# Mutations in a minibinder designed against a peptidase C51 domain

The starting design is a 93-residue minibinder with three helices, set against a peptidase C51 domain-containing protein from Actinomycetes.

Target sequence: MSVERMIAAAEKSLGLGEPNAIQRWYRKRNGGAYAGNFAWCNAAVTYWSVLADEHDTVCLGTDYAYTVAHAARFKAAGQWHSDVAGIRRGDIVFFDWGGTNDIARIDHVGIVTGVSGRYVYTIEGNTADVCARRVRTASTITGYGRPKYKAAATGRKVKVADVAAAARRDPAAPQGATTHKAAVLVVERALVAEGLLAARWVDGSFGTESIKAYAKWQRSKAGGSYTGKDADGVPGKSSLAKLGARHGFNVI

Starting binder: MLSEKRKKLLKRLEAHIKGFETSYKELEKDIKENGKTKNPKTLKLFKDTAKEKKKIYKKMKSIMEKLKNNGDFSEEDLDKLKEIMDNMQGKKQ

Backbone model:
Amino acid sequence: MSVERMIAAAEKSLGLGEPNAIQRWYRKRNGGAYAGNFAWCNAAVTYWSVLADEHDTVCLGTDYAYTVAHAARFKAAGQWHSDVAGIRRGDIVFFDWGGTNDIARIDHVGIVTGVSGRYVYTIEGNTADVCARRVRTASTITGYGRPKYKAAATGRKVKVADVAAAARRDPAAPQGATTHKAAVLVVERALVAEGLLAARWVDGSFGTESIKAYAKWQRSKAGGSYTGKDADGVPGKSSLAKLGARHGFNVI
Amino acid sequence: MLSEKRKKLLKRLEAHIKGFETSYKELEKDIKENGKTKNPKTLKLFKDTAKEKKKIYKKMKSIMEKLKNNGDFSEEDLDKLKEIMDNMQGKKQ
């Protein structure tokens, strides 16, 4: 689910203080008006949307640091909601600590991670100068934007055992032999999208080139920074789950 | 001072103070009434959020008391306070 990519990106920011990489990233992207220690709660939402490949979905054609403008853009797009009872995981929630319910008075923003009764659970940048999880209620929520998140590319399930078995067998088998062709194709297409495998090697055989490409994935920061025996090109659950989060498949 | 600008800004600040107070007191009440039935991770989250809001509440209330006790606030002081509150919204600097 594309909602899950957005929330996974937000989770990577938990614990950031000030100054932080989101502020530096936003300044580099948007210019010198953001040189100082600016309020970064909405810049964090913009940042997470870029990491999640949901920028057009969440930000609707531009970058936001100004909460009022972002909420107004959701409203102009017909994606604004003020009924907090309908709020759900993935919504972009906007706060007015003064309780006026006026978009012009919004002064904070976060992403909804869950709901339990009257409690709305969030990840928020710039909450007491950090990125943190919070629990909020309707009393200070002005409303929320609901992004039209992209559907998962396939919704496919990939068994780690099947891909690992193919990775152990296919390199030694006759050329073109496959063990779990459908699962391997999903992984190979993802490795091509990462720039790690040439498209001609997307053949459903987890051969020598797929081994090399997957080992590069395992060594990468996004793949988990594995080394040595743990980066041997045979898919493990953690590295494969990270690949699936980026390319729209669930690891089982 | 009796300017309309001062009155509007003080009202905005009072509304924020009340919002922060309501927010942390809601959480403290739930912790008192239901804390024993919360798992430890959820209980910590409720406590951390309540502490965050209570800290902000105390800071803003201290600022409000200084504003009320010092009747000589200039238009420049009011502009600075308004700028601080607008910056919370993430306006360009």
């Amino acid at each position: 689910m594309s909602v899950e990519r957005m929330i996974a990106a937000a989770e990577k920011s938990l614990g950031l203080g000030e100054p932080n990489a989101i502020q530096r990233w936003y300044r580099k992207r948007n210019g010198g008006a953001y040189a100082g220690n600016f309020a970064w709660c909405n810049a964090a939402v913009t940042y997470w949307s870029v990491l999640a490949d949901e920028h057009d979905t969440v930000c609707l054609g531009t970058d936001y640091a100004y909460t009022v403008a972002h909420a107004a853009r959701f409203k102009a797009a017909g994606q604004w909601h003020s009924d907090v009872a309908g709020i759900r995981r993935g919504d972009i929630v906007f706060f007015d600590w003064g309780g006026t319910n006026d978009i012009a008075r919004i002064d904070h923003v976060g992403i909804v991670t869950g709901v339990s009764g009257r409690y709305v659970y969030t990840i928020e940048g710039n909450t007491a100068d950090v990125c943190a999880r919070r629990v909020r209620t309707a009393s200070t929520i002005t409303g929320y934007g609901r992004p039209k998140y992209k559907a998962a590319a396939t919704g496919r399930k990939v068994k780690v055992a099947d891909v690992a078995a193919a990775a152990r067998r296919d390199p030694a088998a006759p050329q073109g032999a496959t063990t779990h062709k459908a699962a391997v194709l999903v992984v190979e297409r993802a490795l091509v999208a990462e720039g790690l495998l040439a498209a001609r090697w997307v053949d459903g055989s987890f051969g020598t080139e797929s081994i090399k490409a997957y080992a590069k994935w395992q060594r990468s920061k996004a793949g988990g920074s594995y080394t040595g025996k743990d980066a041997d090109g045979v898919p493990g659950k953690s590295s494969l789950a990270k690949l699936g989060a980026r390319h729209g498949f669930n690891v089982i | 001072m009796l300017s309309e600008k001062r009155k509007k800004l003080l009202k905005r600040l009072e509304a924020h103070i009340k919002g922060f107070e309501t927010s942390y007191k809601e959480l403290e009440k739930d912790i008192k009434e239901n804390g024993k039935t919360k798992n430890p991770k959820t209980l910590k989250l409720f406590k951390d959020t309540a502490k965050e809001k209570k800290k902000i509440y105390k800071k803003m209330k201290s600022i409000m008391e200084k504003l009320k006790n010092n009747g000589d606030f200039s238009e420049e002081d009011l502009d600075k306070l308004k700028e601080i509150m607008d910056n919370m919204q993430g306006k360009k600097q």

Binder helix 1 runs past target Trp97 and Gly98 toward Arg118 and Tyr119. Helix 2 lies on the target strands carrying Tyr119, Tyr121 and Arg133 to Arg136. The end of helix 3 and the tail beyond it reach target Tyr66, Thr67, Ala33 and Tyr34. All structures and binding outcomes here come from computation, and none is measured. Each variant is made from, and compared with, the current lead, which at first is the starting design.

## 1. Leu45→Phe, Lys53→Glu

With Leu45→Phe and Lys53→Glu in helix 2, the variant is predicted to bind about as well as the current lead, which stays. Leu45 packs against target Tyr121, Arg133, Arg134 and Val135, whereas phenylalanine keeps only Arg133. Glu53 turns a like-charge pairing with target Arg136 into a salt bridge but gives up Trp97. Better charge matching may offset poorer packing.

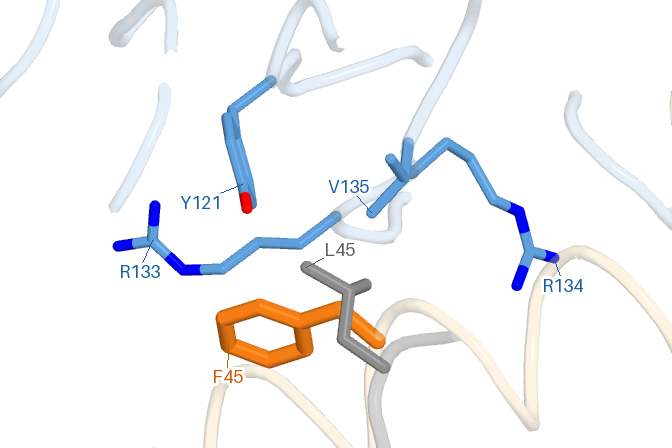
Leu45→Phe beside target Tyr121 and Arg133 to Val135, with the old side chain gray, the new one orange and target residues blue. Throughout, dashed lines are the polar contacts of just the one model drawn; a bond that most other predictions lack is treated as absent in the text.

## 2. Arg12→Asp, Ala15→Ser, Phe46→Gln, Thr49→Ser

Combining Arg12→Asp, Ala15→Ser, Phe46→Gln and Thr49→Ser gives a variant predicted to bind much worse. The binder shifts. Asp12 forms a salt bridge with target Arg105 but nears Asp102, and Ser15 leaves target Gly98 for Arg105. Gln46 and Ser49 abandon the surface around target Val135, hydrogen-bonding to the Ala128 backbone and Asp129 instead. These polar contacts appear to be poor substitutes for the hydrophobic packing of helix 2.

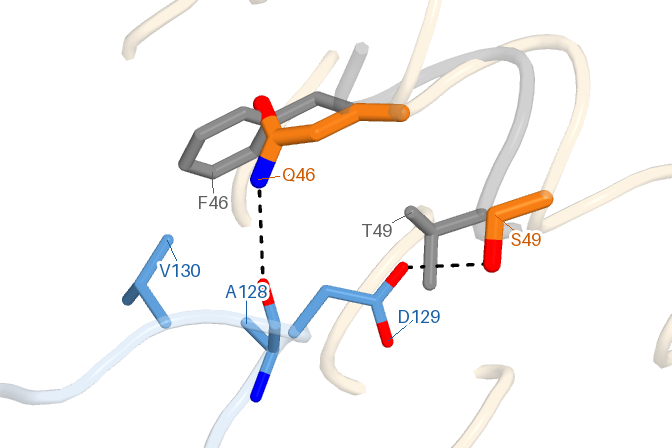
Phe46→Gln and Thr49→Ser near target Ala128, Asp129 and Val130, with the old binder laid onto the new pose.

## 3. His16→Tyr, Phe20→Ile, Met88→Trp, Lys92→Thr

The variant carrying His16→Tyr, Phe20→Ile, Met88→Trp and Lys92→Thr is predicted to bind far worse. It has no reliable placement, so its contacts cannot be read. In the current lead, His16 and Phe20 both rest on target Trp97, His16 hydrogen-bonds to target Asp107, and Lys92 lies on target Ala33 and Tyr34. Disturbing the Trp97 patch is one possible cause.

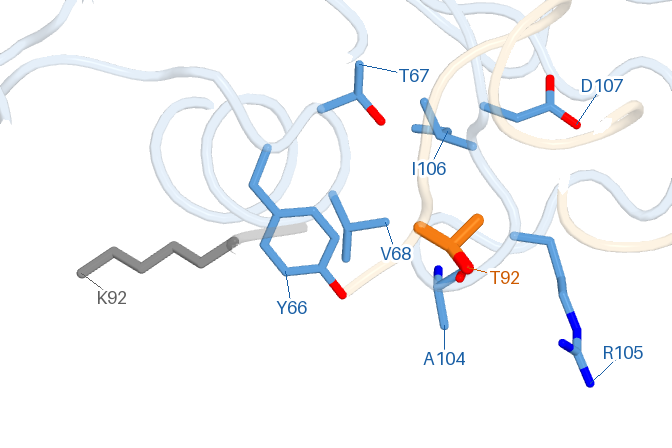
Lys92→Thr with target Tyr66 to Val68 and Ala104 to Asp107, the variant laid onto the earlier pose.

## 4. Arg12→Leu, Phe46→Tyr, Lys53→Glu, Gln89→Asp

Arg12→Leu, Phe46→Tyr, Lys53→Glu and Gln89→Asp together are predicted to make the design bind much worse. How it docks is uncertain. Gln89 originally hydrogen-bonds to target Thr67 and the backbone of Ala104 and Ile106. Aspartate is shorter and lacks the side-chain amide donor, while Tyr46 adds a hydroxyl at a hydrophobic contact. Either could outweigh removing like charges near target Arg105 and Arg136.

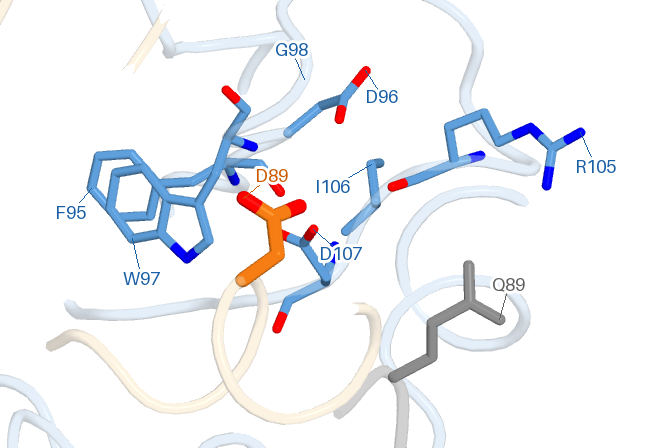
Gln89→Asp with target Phe95 to Gly98 and Arg105 to Asp107, the variant laid onto the earlier pose.

## 5. Ala15→Lys, Phe20→Ile, Phe46→Trp, Thr49→Trp

After Ala15→Lys, Phe20→Ile, Phe46→Trp and Thr49→Trp, the design is predicted to bind far worse. No dependable complex emerges. Ala15 sits against target Gly98, and Phe46 and Thr49 both touch target Val135, with Thr49 also bonding to its backbone. Larger side chains may crowd these spots, although the change at position 20, facing target Trp97, could also contribute.

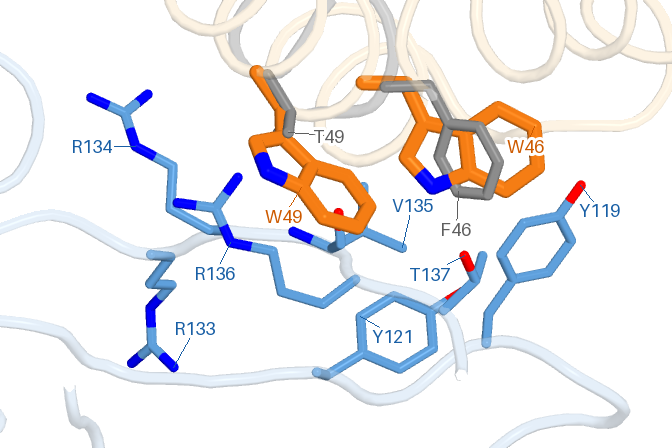
Thr49→Trp and Phe46→Trp with target Tyr119, Tyr121 and Arg133 to Thr137, the variant laid onto the earlier pose.

## 6. Leu45→Phe, Phe46→Leu

Exchanging neighbours through Leu45→Phe and Phe46→Leu yields a variant predicted to bind much worse. Its position on the target is unresolved. Because Phe45 is tolerated in variant 1, suspicion falls on losing the Phe46 ring from target Tyr119, Tyr121 and Val135. That remains an inference, since variant 1 also carries Glu53.

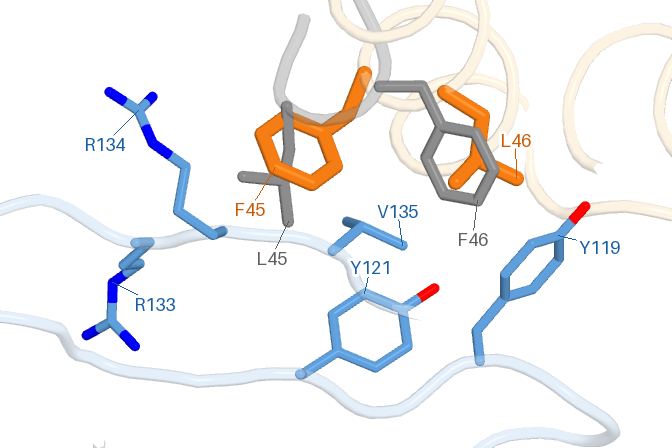
Leu45→Phe and Phe46→Leu beside target Tyr119, Tyr121 and Arg133 to Val135.

## 7. Phe20→Leu, Asp30→Glu

With Phe20→Leu and Asp30→Glu in helix 1, the variant is predicted to bind better and becomes the current lead. Leu20 still packs on target Trp97, and Glu30 keeps the hydrogen bond and packing with target Tyr119. The contacts therefore do not explain the gain. Both new residues generally favor helices more than those they replace, which may help.

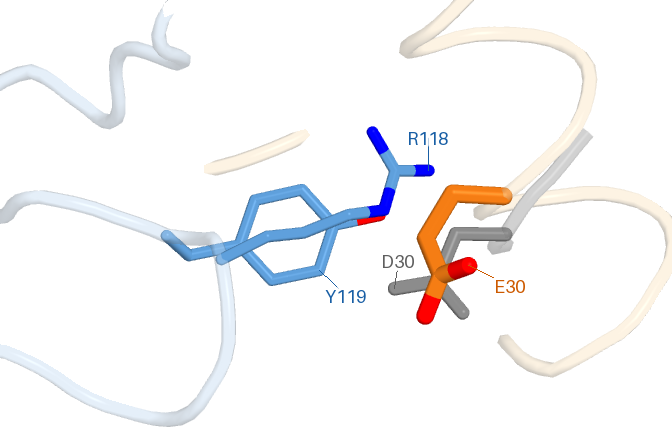
Asp30→Glu beside target Arg118 and Tyr119.

## 8. His16→Phe, Phe46→Tyr, Glu52→Asp, Met88→Glu

The set His16→Phe, Phe46→Tyr, Glu52→Asp and Met88→Glu is predicted to bind far worse. The model cannot settle on an arrangement. Phenylalanine cannot reproduce the His16 hydrogen bond to target Asp107, and Glu88 puts an acid where methionine touches that same aspartate. Asp52 may also fall short of target Thr127 and Arg136. No single cause can be separated out.

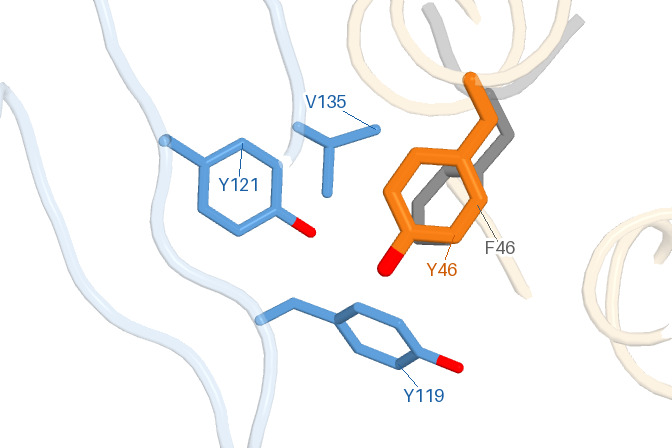
Phe46→Tyr with target Tyr119, Tyr121 and Val135, the variant laid onto the earlier pose.

## 9. Lys8→Asp, Gly19→Asn, Ile56→Met, Asn87→Arg

Combining Lys8→Asp, Gly19→Asn, Ile56→Met and Asn87→Arg gives a variant predicted to bind better, and it takes over as the current lead. All four positions previously make little or no contact. In helix 1, Asp8 now forms a salt bridge with target Arg105, while Asn19 hydrogen-bonds to the backbone of target Trp97 and Ser139 and packs on Gly98. Met56 in helix 2 reaches target Trp97, which binder Lys53 leaves. Arg87 in helix 3 bonds to the target Asn37 backbone and rests on Ala39. The gain plausibly comes from extending the interface, though no mutation is isolated.

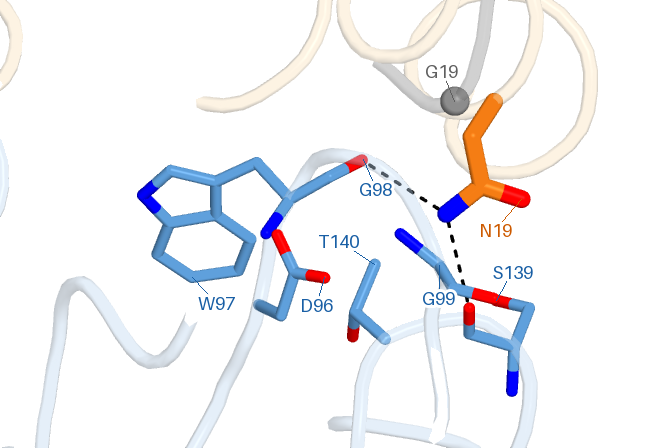
Gly19→Asn beside target Asp96 to Gly99, Ser139 and Thr140.

## 10. Ser3→Glu, Met64→Tyr

Ser3→Glu in helix 1 and Met64→Tyr in helix 2 leave the design predicted to bind worse. Neither position has a steady target contact before or after. The salt bridge from binder Asp8 to target Arg105 disappears, suggesting an indirect effect that the mutated residues' own contacts do not explain.

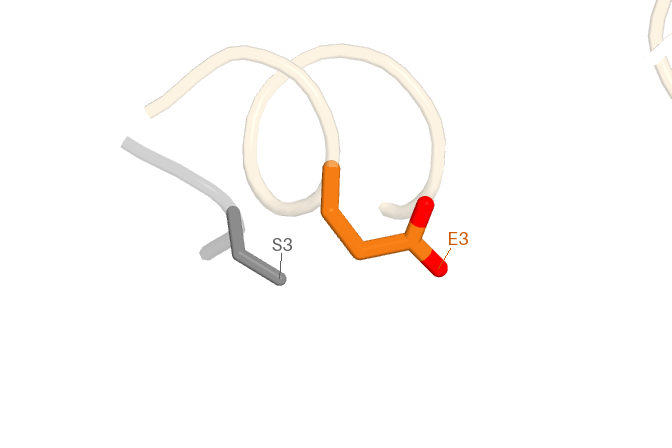
Ser3→Glu, with no target residue close enough to draw.

## 11. Asp8→Lys, Leu27→Phe, Leu45→Asn, Asp48→Asn

With Asp8→Lys, Leu27→Phe, Leu45→Asn and Asp48→Asn, the design is predicted to bind much worse. It adopts no trustworthy pose. Lys8 reverses the charge that pairs with target Arg105, and Asn45 puts a polar amide where leucine covers target Tyr121 and Val135. These seem likelier causes than positions 27 and 48, which only graze the target in the current lead.

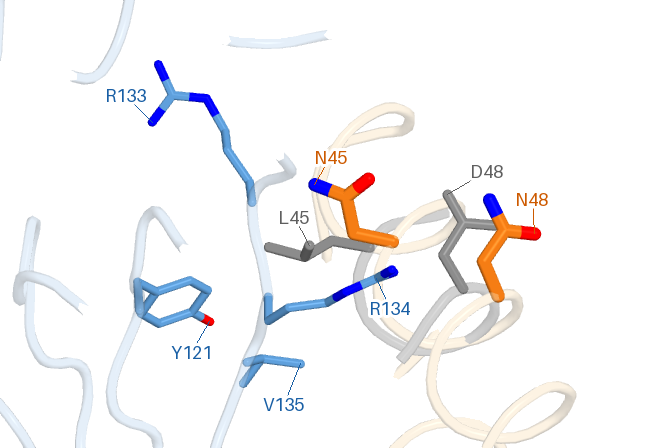
Leu45→Asn and Asp48→Asn with target Tyr121 and Arg133 to Val135, the variant laid onto the earlier pose.

## 12. Lys53→His, Arg87→Tyr, Gln89→Glu, Lys92→Tyr

The variant bearing Lys53→His, Arg87→Tyr, Gln89→Glu and Lys92→Tyr is predicted to bind far worse. His53 gains a hydrogen bond to target Arg136, but the binder's C-terminal end loses much of its hold. Glu89 drops the glutamine's hydrogen bonds and brings a negative charge near target Asp107. Tyr87 loses the bond to target Asn37, and Tyr92 leaves target Ala33 and Tyr34. Together these losses probably dominate.

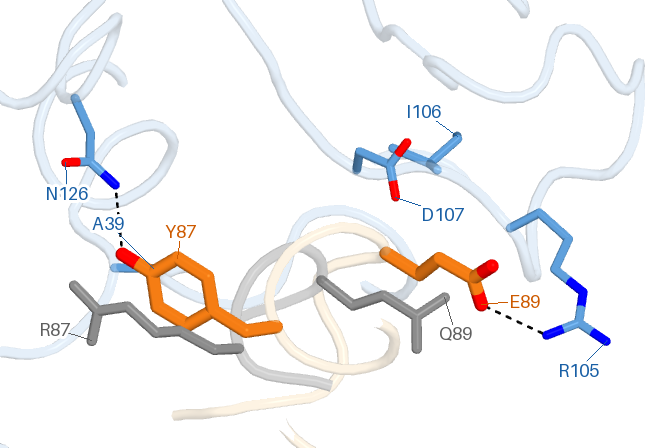
Gln89→Glu and Arg87→Tyr near target Ala39, Arg105 to Asp107 and Asn126, with the old binder laid onto the new pose.

## 13. His16→Glu, Lys91→Glu

His16→Glu in helix 1, paired with Lys91→Glu in the tail, is predicted to make the design bind much worse. Glu16 still touches target Trp97 but loses the hydrogen bond to Asp107. The binder shifts, Glu91 leaves target Tyr66, and both new acids lie near target Asp107. Repulsion from this aspartate is a plausible contributor.

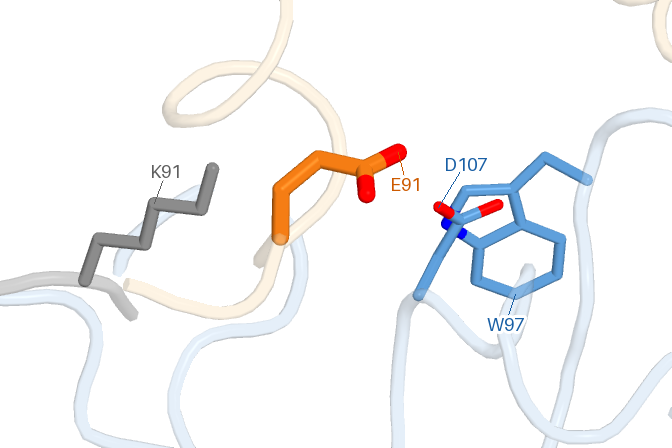
Lys91→Glu near target Trp97 and Asp107, with the old binder laid onto the new pose.

## 14. Gln89→Asn, Lys91→Glu

Given Gln89→Asn and Lys91→Glu, the design is predicted to bind worse. The shorter Asn89 hydrogen-bonds to the backbone of target Ile106 and Asp107 but loses Tyr66, Thr67 and Ala104. Glu91 stays on target Tyr66 and adds a hydrogen bond. Glutamine's length may be needed to span this site, although the tail's charge changes too.

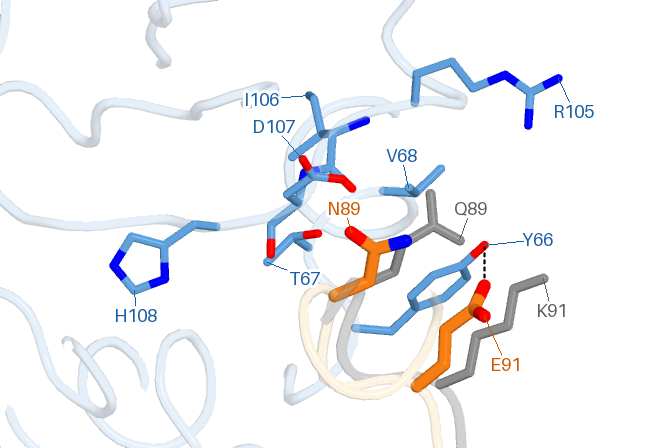
Gln89→Asn and Lys91→Glu beside target Tyr66 to Val68 and Arg105 to His108.

## 15. Met88→Ser, Lys91→Glu

Met88→Ser with Lys91→Glu produces a variant predicted to bind worse. The small Ser88 loses methionine's packing on target Asp107, while Glu91 remains on target Tyr66. Binder Asp8, His16 and Arg87 also lose their polar links to target Arg105, Asp107 and Asn37, respectively, suggesting a wider loosening.

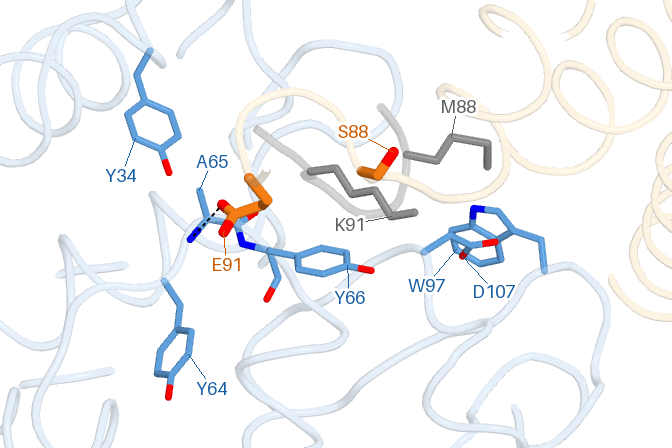
Lys91→Glu and Met88→Ser beside target Tyr34, Tyr64 to Tyr66, Trp97 and Asp107.

## 16. Ser23→Trp, Glu52→Asp, Lys53→Arg, Gln93→Glu

Together, Ser23→Trp, Glu52→Asp, Lys53→Arg and Gln93→Glu are predicted to make the design bind far worse. Trp23 trades a hydrogen bond to target Ser139 for packing on Arg136. Asp52 loses the hydrogen bond to target Thr127 and the salt bridge to Arg136, while Arg53 keeps a like charge there. Glu93 makes no steady contact. Binder Leu20 also leaves target Trp97, so added bulk at 23 and shorter reach at 52 may both matter.

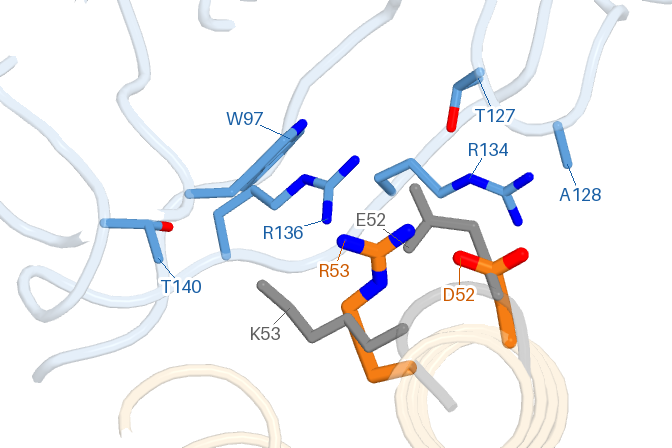
Glu52→Asp and Lys53→Arg beside target Trp97, Thr127, Ala128, Arg134, Arg136 and Thr140.

## 17. Glu30→Asp, Lys91→Glu

With Glu30→Asp and Lys91→Glu, the variant is predicted to bind worse. Position 30 keeps its contacts with target Tyr119 and position 91 with target Tyr66, so these offer no explanation. The result fits a preference for Glu30, as in variant 7, but every variant containing Glu91 also falls behind.

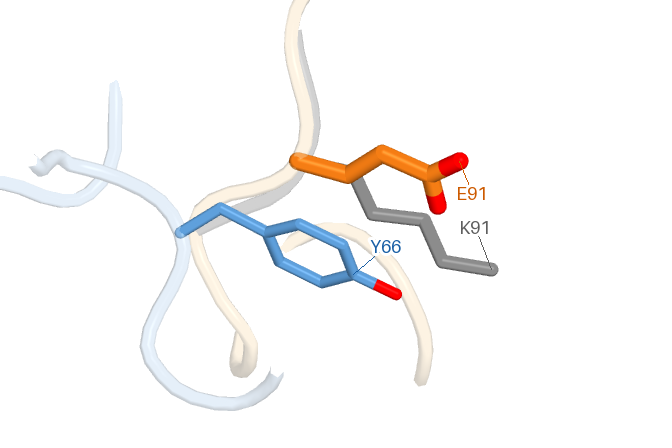
Lys91→Glu beside target Tyr66.

## The final design and what the target favors

Variant 9 is the overall best. It carries Lys8→Asp, Gly19→Asn, Phe20→Leu, Asp30→Glu, Ile56→Met and Asn87→Arg, and is predicted to bind far better than the starting design, with a confidently modelled interface.

Final binder: MLSEKRKDLLKRLEAHIKNLETSYKELEKEIKENGKTKNPKTLKLFKDTAKEKKKMYKKMKSIMEKLKNNGDFSEEDLDKLKEIMDRMQGKKQ

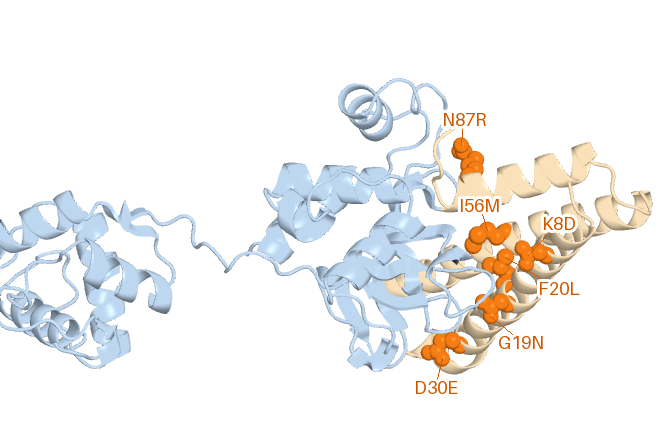
The final complex, with the target pale blue, the binder pale orange and side chains that differ from the start as orange spheres.

Because mutations always come in groups, preferences at single positions are inferences. The predictions favor hydrophobic cover from binder Leu45 and Phe46 over target Tyr119, Tyr121 and Val135, with the compact Thr49 alongside. Every variant replacing Phe46 is predicted to bind much worse. Target Trp97 is best served by His16, Leu20 and Met56, with Asn19 bonding to its backbone.

The favored polar contacts depend on charge and reach. Binder Asp8, Glu26 and Glu52 pair with target Arg105, Arg118 and Arg136, respectively, and Glu30 meets target Tyr119. At the C-terminal end, the predictions favor Arg87 reaching the target Asn37 backbone, Met88 against target Asp107, and the neutral amide of Gln89 among the backbone groups of target Thr67, Ala104 and Ile106.

They disfavor acids near target Asp107, at binder positions 16, 88, 89 and 91, along with shorter side chains at 52 and 89, tryptophan at 23 or 49, and polar replacements at 45 and 46. The largest set of favorable changes keeps the existing anchors and gives nearby, little-used positions a partner on the target.